# Redesigning a minibinder for the Veg protein

The target is the Veg protein from Streptococcaceae.

Target sequence: MDNQNQEIGKIVDIREKVQAHLGETIEITSQFGRKRENRHKVNLIEAYATHFIIENIPARGPKTTESYQYADILTQTILIHYPNA

Starting binder: SYEDEADDIYEYFKKEDPDDKEEILKKLRRAVELIEKFPEDDFSFKLLNSTFVYAVLRYPNDPEILELLRKNAHKLQEAAKDFLEEHFKKLSQ

This is the structural model for those sequences.
């Protein structure tokens, strides 16, 4: 029997794992076709109800931020690779 | 071009927390049209899947979004279908 407001669900699990790694360096791969990005390191800086914010840290030059949706992880359009996973 | 239209949808949903339901519906309907016309375009396919899941997360009980989803669920990848079936199951409880 399922309980109301249960925390179990792929999106809930995705959001909780992202939140648990706030402030850490993680790796992301984007598979959005012509906007594909190879696996690279980013800082996970903010997490919200439907999306999260990462920060690119190049060896030199300005940092940039990007927004990704938990939906993108669910559909495997964005892959996240957590440290020690 | 259809690539420009797909990019417009992509950029809209990359905004931090898009919150205009009528615009979201418009973009979703447009995303459906794009995949109907260009079914082999990987970018548009992935875009459709992510934006439908997002729209349900943002407006979980909106009848217009749910109806659009119900009509088009067969076009989605399995992970998105599974999420949405679970969502509909929760609504019926």
């Amino acid at each position: 029997m399922d309980n109301q407001n249960q925390e179990i669900g792929k999106i809930v699990d995705i959001r909780e794992k992202v939140q648990a790694h706030l402030g850490e360096t993680i790796e992301i791969t984007s598979q959005f076709g012509r906007k594909r990005e190879n696996r690279h390191k980013v800082n996970l800086i903010e997490a919200y109800a439907t999306h999260f914010i990462i920060e690119n840290i190049p060896a030199r030059g300005p940092k940039t931020t990007e927004s990704y949706q938990y939906a993108d992880i669910l559909t495997q359009t964005i892959l996240i690779h957590y440290p020690n996973a | 071009s259809y690539e420009d239209e797909a990019d417009d949808i992509y950029e809209y949903f990359k905004k931090e927390d898009p919150d205009d339901k009528e615009e979201i519906l418009k973009k979703l309907r447009r995303a459906v049209e794009l995949i109907e016309k260009f079914p082999e375009d990987d970018f548009s396919f992935k875009l459709l899947n992510s934006t439908f899941v997002y729209a349900v997360l943002r407006y979980p009980n909106d009848p217009e979004i749910l109806e659009l989803l119900r009509k088009n669920a067969h076009k989605l990848q399995e992970a998105a279908k599974d999420f949405l079936e679970e969502h509909f199951k929760k609504l019926s409880q």

All structures and shifts in binding described here are computational predictions, and none has been checked by experiment.

## Along helices 1 and 3

The first variant is Glu3Asp, in the binder's helix 1. Glu3 rests against the target's Arg34 and forms a backbone hydrogen bond with it. The change is expected to reduce affinity, so the starting design remains the reference, the best design so far. Asp3 only grazes Arg34, the binder shifts, and its Asp7 loses salt bridges to target Arg34 and Lys35. Aspartate keeps the charge but is one carbon shorter, which suggests that reach matters here.

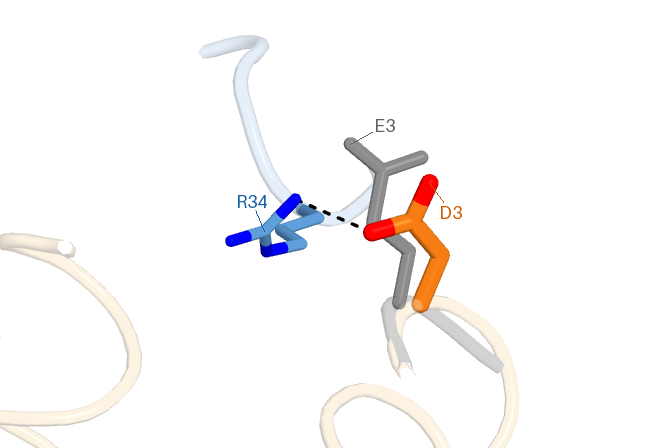
Glu3Asp beside target Arg34, with the old binder laid onto the new pose, the old side chain in gray, the new one in orange and the target residue in blue. In every panel, a dashed line is a polar contact in that particular model; the text counts only contacts that most of the models share.

Lys14Met replaces a helix 1 lysine that hydrogen bonds to the backbone of target Ser67. Computed binding goes down sharply. The model finds no reliable placement for this binder, so there are no new contacts to inspect. Methionine is nearly as long as lysine but lacks its charged, hydrogen-donating tip, which may be what this site needs.

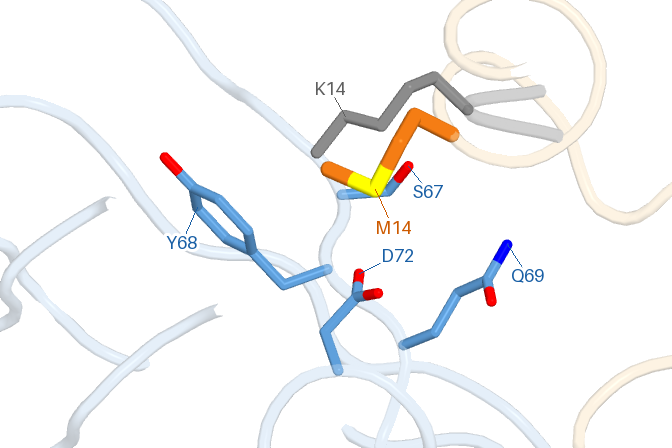
Lys14Met with target Ser67, Tyr68, Gln69 and Asp72.

In helix 3, Ser50Leu changes a serine that hydrogen bonds to target Asp72 and Thr75. This variant comes out behind in the prediction. Leu50 lies against target Thr77 instead, and the binder moves, losing backbone hydrogen bonds to target Arg34 and Gln69. A bulky side chain with no hydroxyl probably fits poorly in this polar spot.

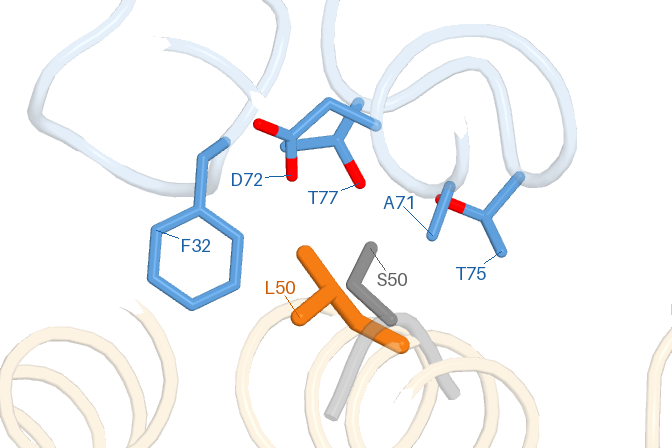
Ser50Leu among target Phe32, Ala71, Asp72, Thr75 and Thr77.

Lys14Thr returns to the lysine that bonds to the backbone of target Ser67. The variant is less likely to bind, by the model. Thr14 holds Ser67 through a bond between the two backbones, while binder Asp17 gains a hydrogen bond to target His51 and binder Glu16 loses touch with it. These contacts apparently cannot replace a long, positive side chain.

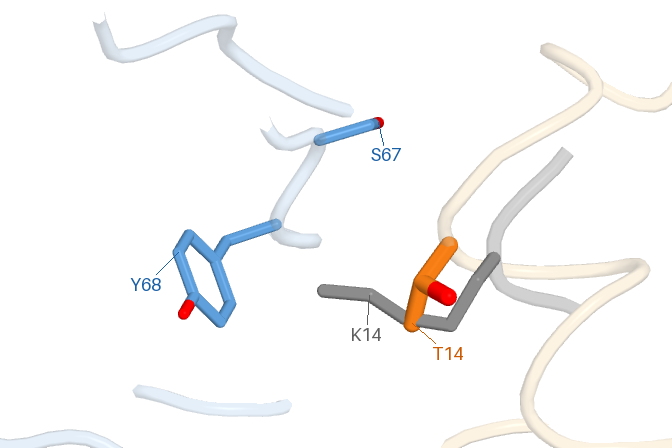
Lys14Thr next to target Ser67 and Tyr68.

Phe43Asn swaps out a helix 3 ring that sits against target Phe32, Arg34 and Lys35. Computed binding is essentially unchanged, and the change is not kept. Asn43 touches target Phe32 and Gly33 and hydrogen bonds to the Gly33 backbone and to Arg36, while several helix 1 contacts rearrange. The new polar bonds may roughly repay the loss of the ring.

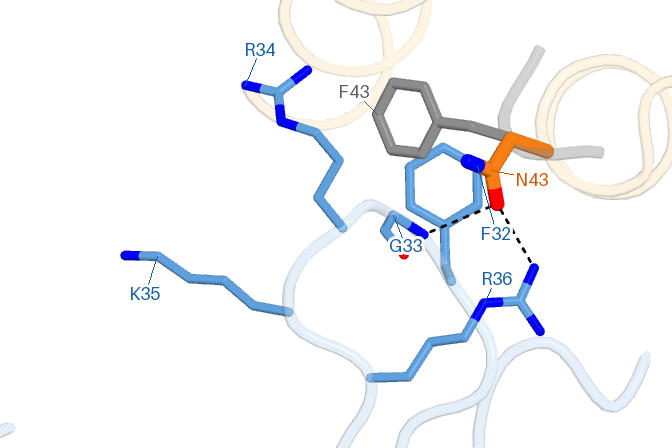
Phe43Asn with target Phe32, Gly33, Arg34, Lys35 and Arg36.

Asn49Leu alters a helix 3 residue that only brushes target Thr75. It is predicted to diminish binding greatly, and no dependable bound structure emerges. So faint an original contact does not explain a loss this large.

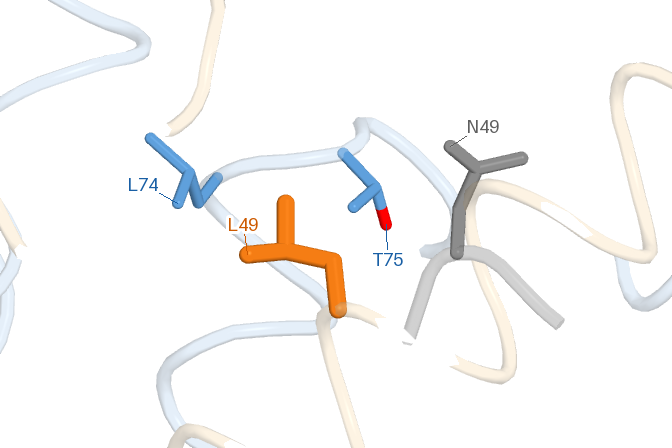
Asn49Leu near target Leu74 and Thr75.

## Helix 4 and the adjoining part of helix 3

Leu66Ile changes a helix 4 residue that has no lasting contact with the target. The variant comes out ahead in the prediction and becomes the reference. Ile66 also stays clear of the target, but binder Glu16 gains a hydrogen bond to target His51 and no longer sits near the like charge of target Glu46. Any benefit is presumably indirect, perhaps through the way the binder's helices fit together.

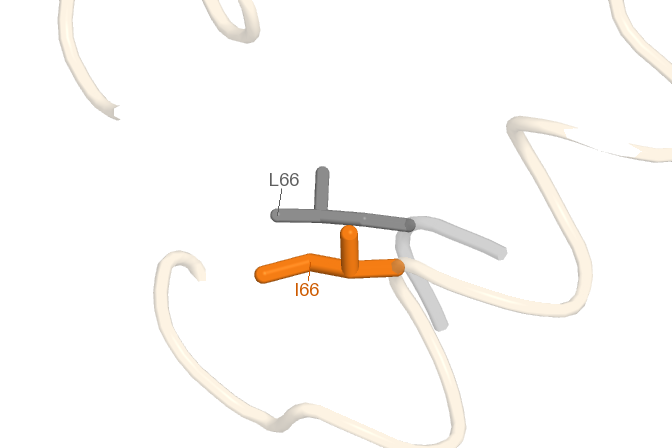
Leu66Ile, with no target residue close enough to draw.

Tyr54His replaces a helix 3 tyrosine that leans on target Gln69. Against the new reference, computed binding goes down steeply. His54 hydrogen bonds to target Gln69 and Asp72, but the binder shifts. Its Glu3 and Asp7 lose their bonds to target Arg34, and Asp7 turns to target Gly33 and Arg36. The local gains may come at the cost of helix 1's position.

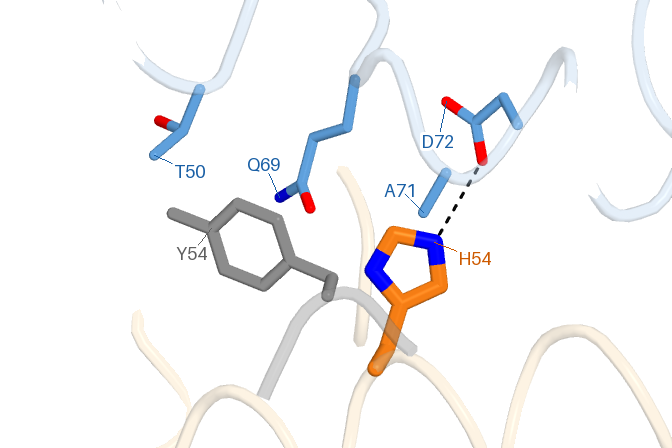
Tyr54His with target Thr50, Gln69, Ala71 and Asp72.

One turn along helix 3, Arg58Met changes an arginine with no consistent partner on the target. It is expected to enhance affinity and joins Ile66 in the reference. Met58 rests on target Thr50 and the binder resettles, with Tyr10 now hydrogen bonding to target Asp72, although bonds to target Gln69 and His51 are lost. An uncharged, flexible side chain may suit threonine's methyl group better and so allow this new seating.

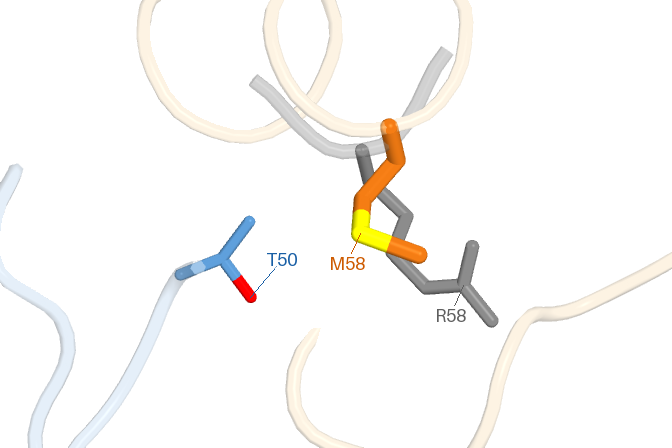
Arg58Met beside target Thr50.

## Helices 5 and 1

Lys90Arg, in helix 5, exchanges one positive residue for another at a position with no stable target contact. The variant is far less likely to bind, by the model. Arg90 finds no partner either. Elsewhere, binder Leu47 loses contact with target Phe32 and binder Phe43 picks up target Gly33, which hardly accounts for the size of the drop.

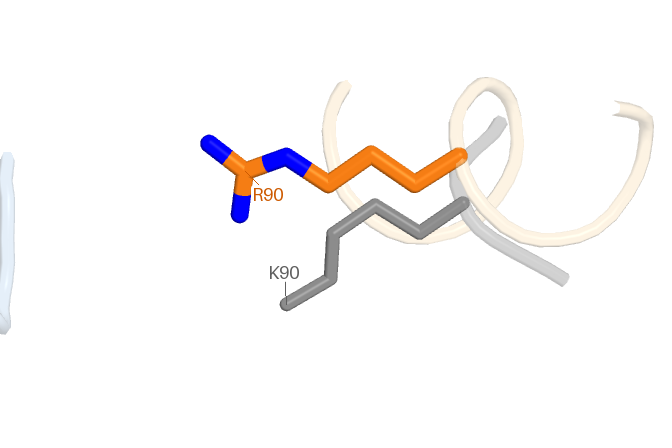
Lys90Arg, with no target residue near enough to show.

Glu3Gln revisits the glutamate that lies against target Arg34 and shares a backbone hydrogen bond with it. The change is expected to reduce affinity severely, and the binder cannot be placed with confidence. Glutamine keeps the length without the charge, whereas aspartate keeps the charge without the length. Together they suggest that the positive Arg34 calls for both.

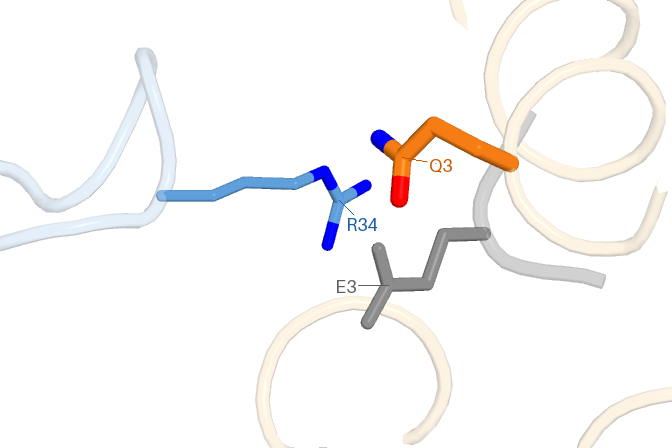
Glu3Gln near target Arg34, with the variant laid onto the earlier design's pose.

Lys14Asn puts a short amide in place of the lysine, which in this reference both touches target Ser67 and bonds to its backbone. The variant comes out far behind in the prediction. Asn14 scarcely reaches target Ser67 and Asp72, and binder Tyr10 loses its hold on Asp72. Methionine, threonine and asparagine all lack a positive tip on a long arm, the likely requirement here.

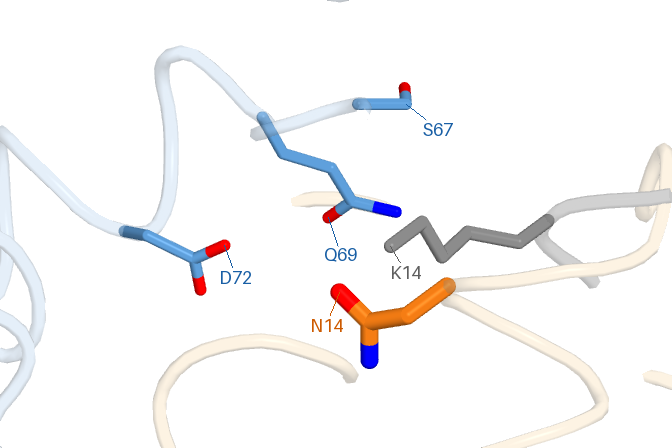
Lys14Asn with target Ser67, Gln69 and Asp72.

## The aromatic residues of helix 3

Phe43Glu replaces the ring that now contacts target Gln31, Phe32, Arg34 and Thr77. It is predicted to diminish binding. Glu43 keeps Gln31 and Phe32 and forms a salt bridge with target Arg36, while Arg34 leaves binder Glu3 and Ser44 for binder Asp4 and Asp8. Since neutral asparagine is tolerated in the starting design, the trouble may be the added charge rearranging these pairings more than the missing ring.

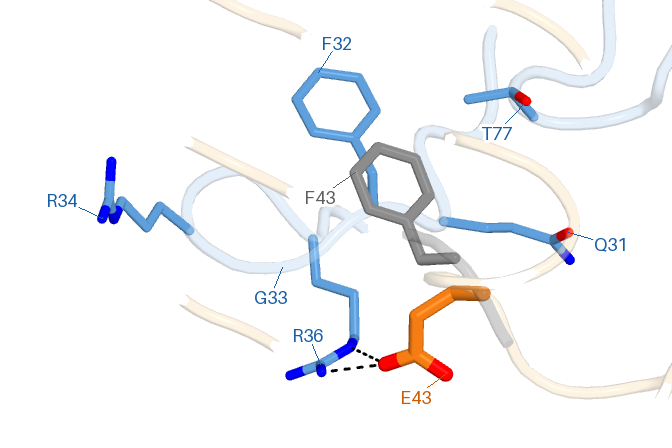
Phe43Glu among target Gln31, Phe32, Gly33, Arg34, Arg36 and Thr77.

Tyr54His comes up again, now in the reference carrying Met58, where the tyrosine still leans on target Gln69. The change is predicted to boost binding and is kept. His54 touches target Thr50 and Gln69 and hydrogen bonds to Gln69, while helix 1 retains its bonds to target Arg34.

The two backgrounds differ only by Arg58Met, so that change reverses the predicted effect of histidine. Perhaps, with binder Tyr10 already engaging target Asp72, His54 can bond to Gln69 without pulling the binder out of position.

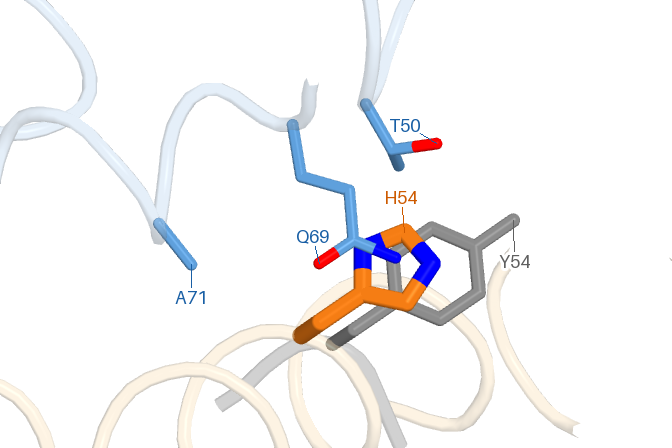
Tyr54His with target Thr50, Gln69 and Ala71.

## The periphery of the interface

Pro39Arg changes a binder loop residue that makes no regular contact with the target. Computed binding stays about level, and the reference stands. Arg39 does not engage the target either, and binder Glu3 loses its packing against target Arg34. The loop position probably lies too far out for the new charge to matter.

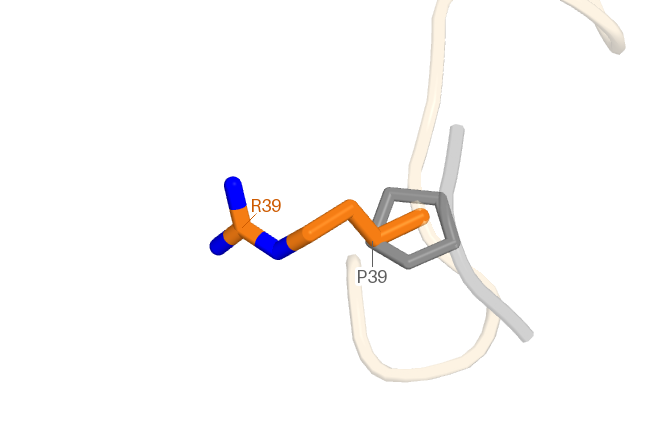
Pro39Arg, with no target residue within drawing range.

Lys90Arg is tried on the reference with His54, where the lysine just skims target Glu7. The prediction is about even, so lysine stays. Arg90 has no persistent target contact, and binder Phe43 regains its contact with target Arg34. The contacts do not explain why this change costs so much in one background and so little in another.

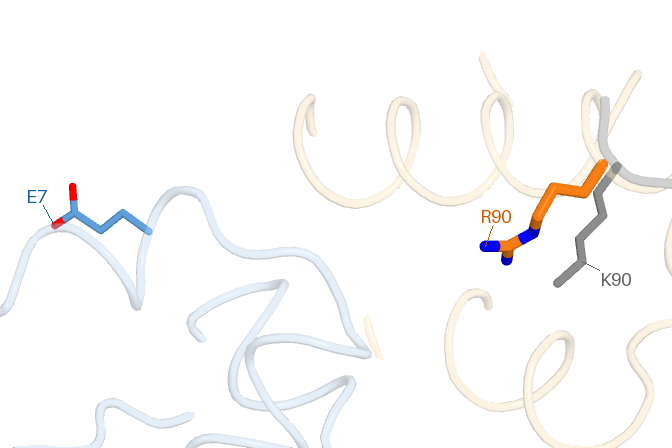
Lys90Arg near target Glu7.

## What Veg wants from a binder

The best design carries Leu66Ile, Arg58Met and Tyr54His. It comes out far ahead of the start in the prediction, with a confidently modelled interface.

Final binder: SYEDEADDIYEYFKKEDPDDKEEILKKLRRAVELIEKFPEDDFSFKLLNSTFVHAVLMYPNDPEIIELLRKNAHKLQEAAKDFLEEHFKKLSQ

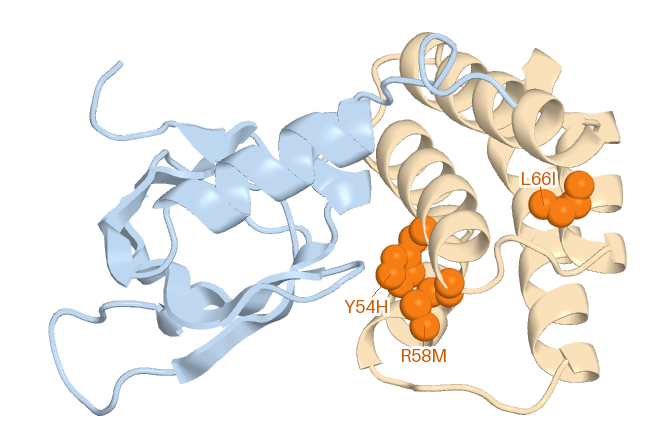
The whole final complex, with the target in pale blue, the binder in pale orange and side chains that differ from the start as orange spheres.

On helix 1, the predictions favor complementary charges with enough reach. Binder Glu3 and Asp7 hold target Arg34, while Lys14 bonds to the target's Ser67 backbone and, in the final design, forms a salt bridge with its Glu66. Between them, binder Tyr10 lies against target Phe32 and hydrogen bonds to Asp72.

On helix 3, they favor a small polar residue at position 50, facing target Asp72, and histidine at 54, facing target Gln69, provided Met58 is present. Position 43, beside target Phe32, accepts phenylalanine or, in the starting design, asparagine. Binder Val53, Leu57 and helix 5's Phe83 cover the hydrophobic patch formed by target Ile11 and Leu74, though no variant tests them.

The predictions argue against shortening or neutralizing Glu3, removing the charged arm of Lys14, placing leucine at 49 or 50, and putting glutamate at 43. They also reward looking beyond direct contacts, as with Ile66, and retrying a rejected change once a neighboring residue is different.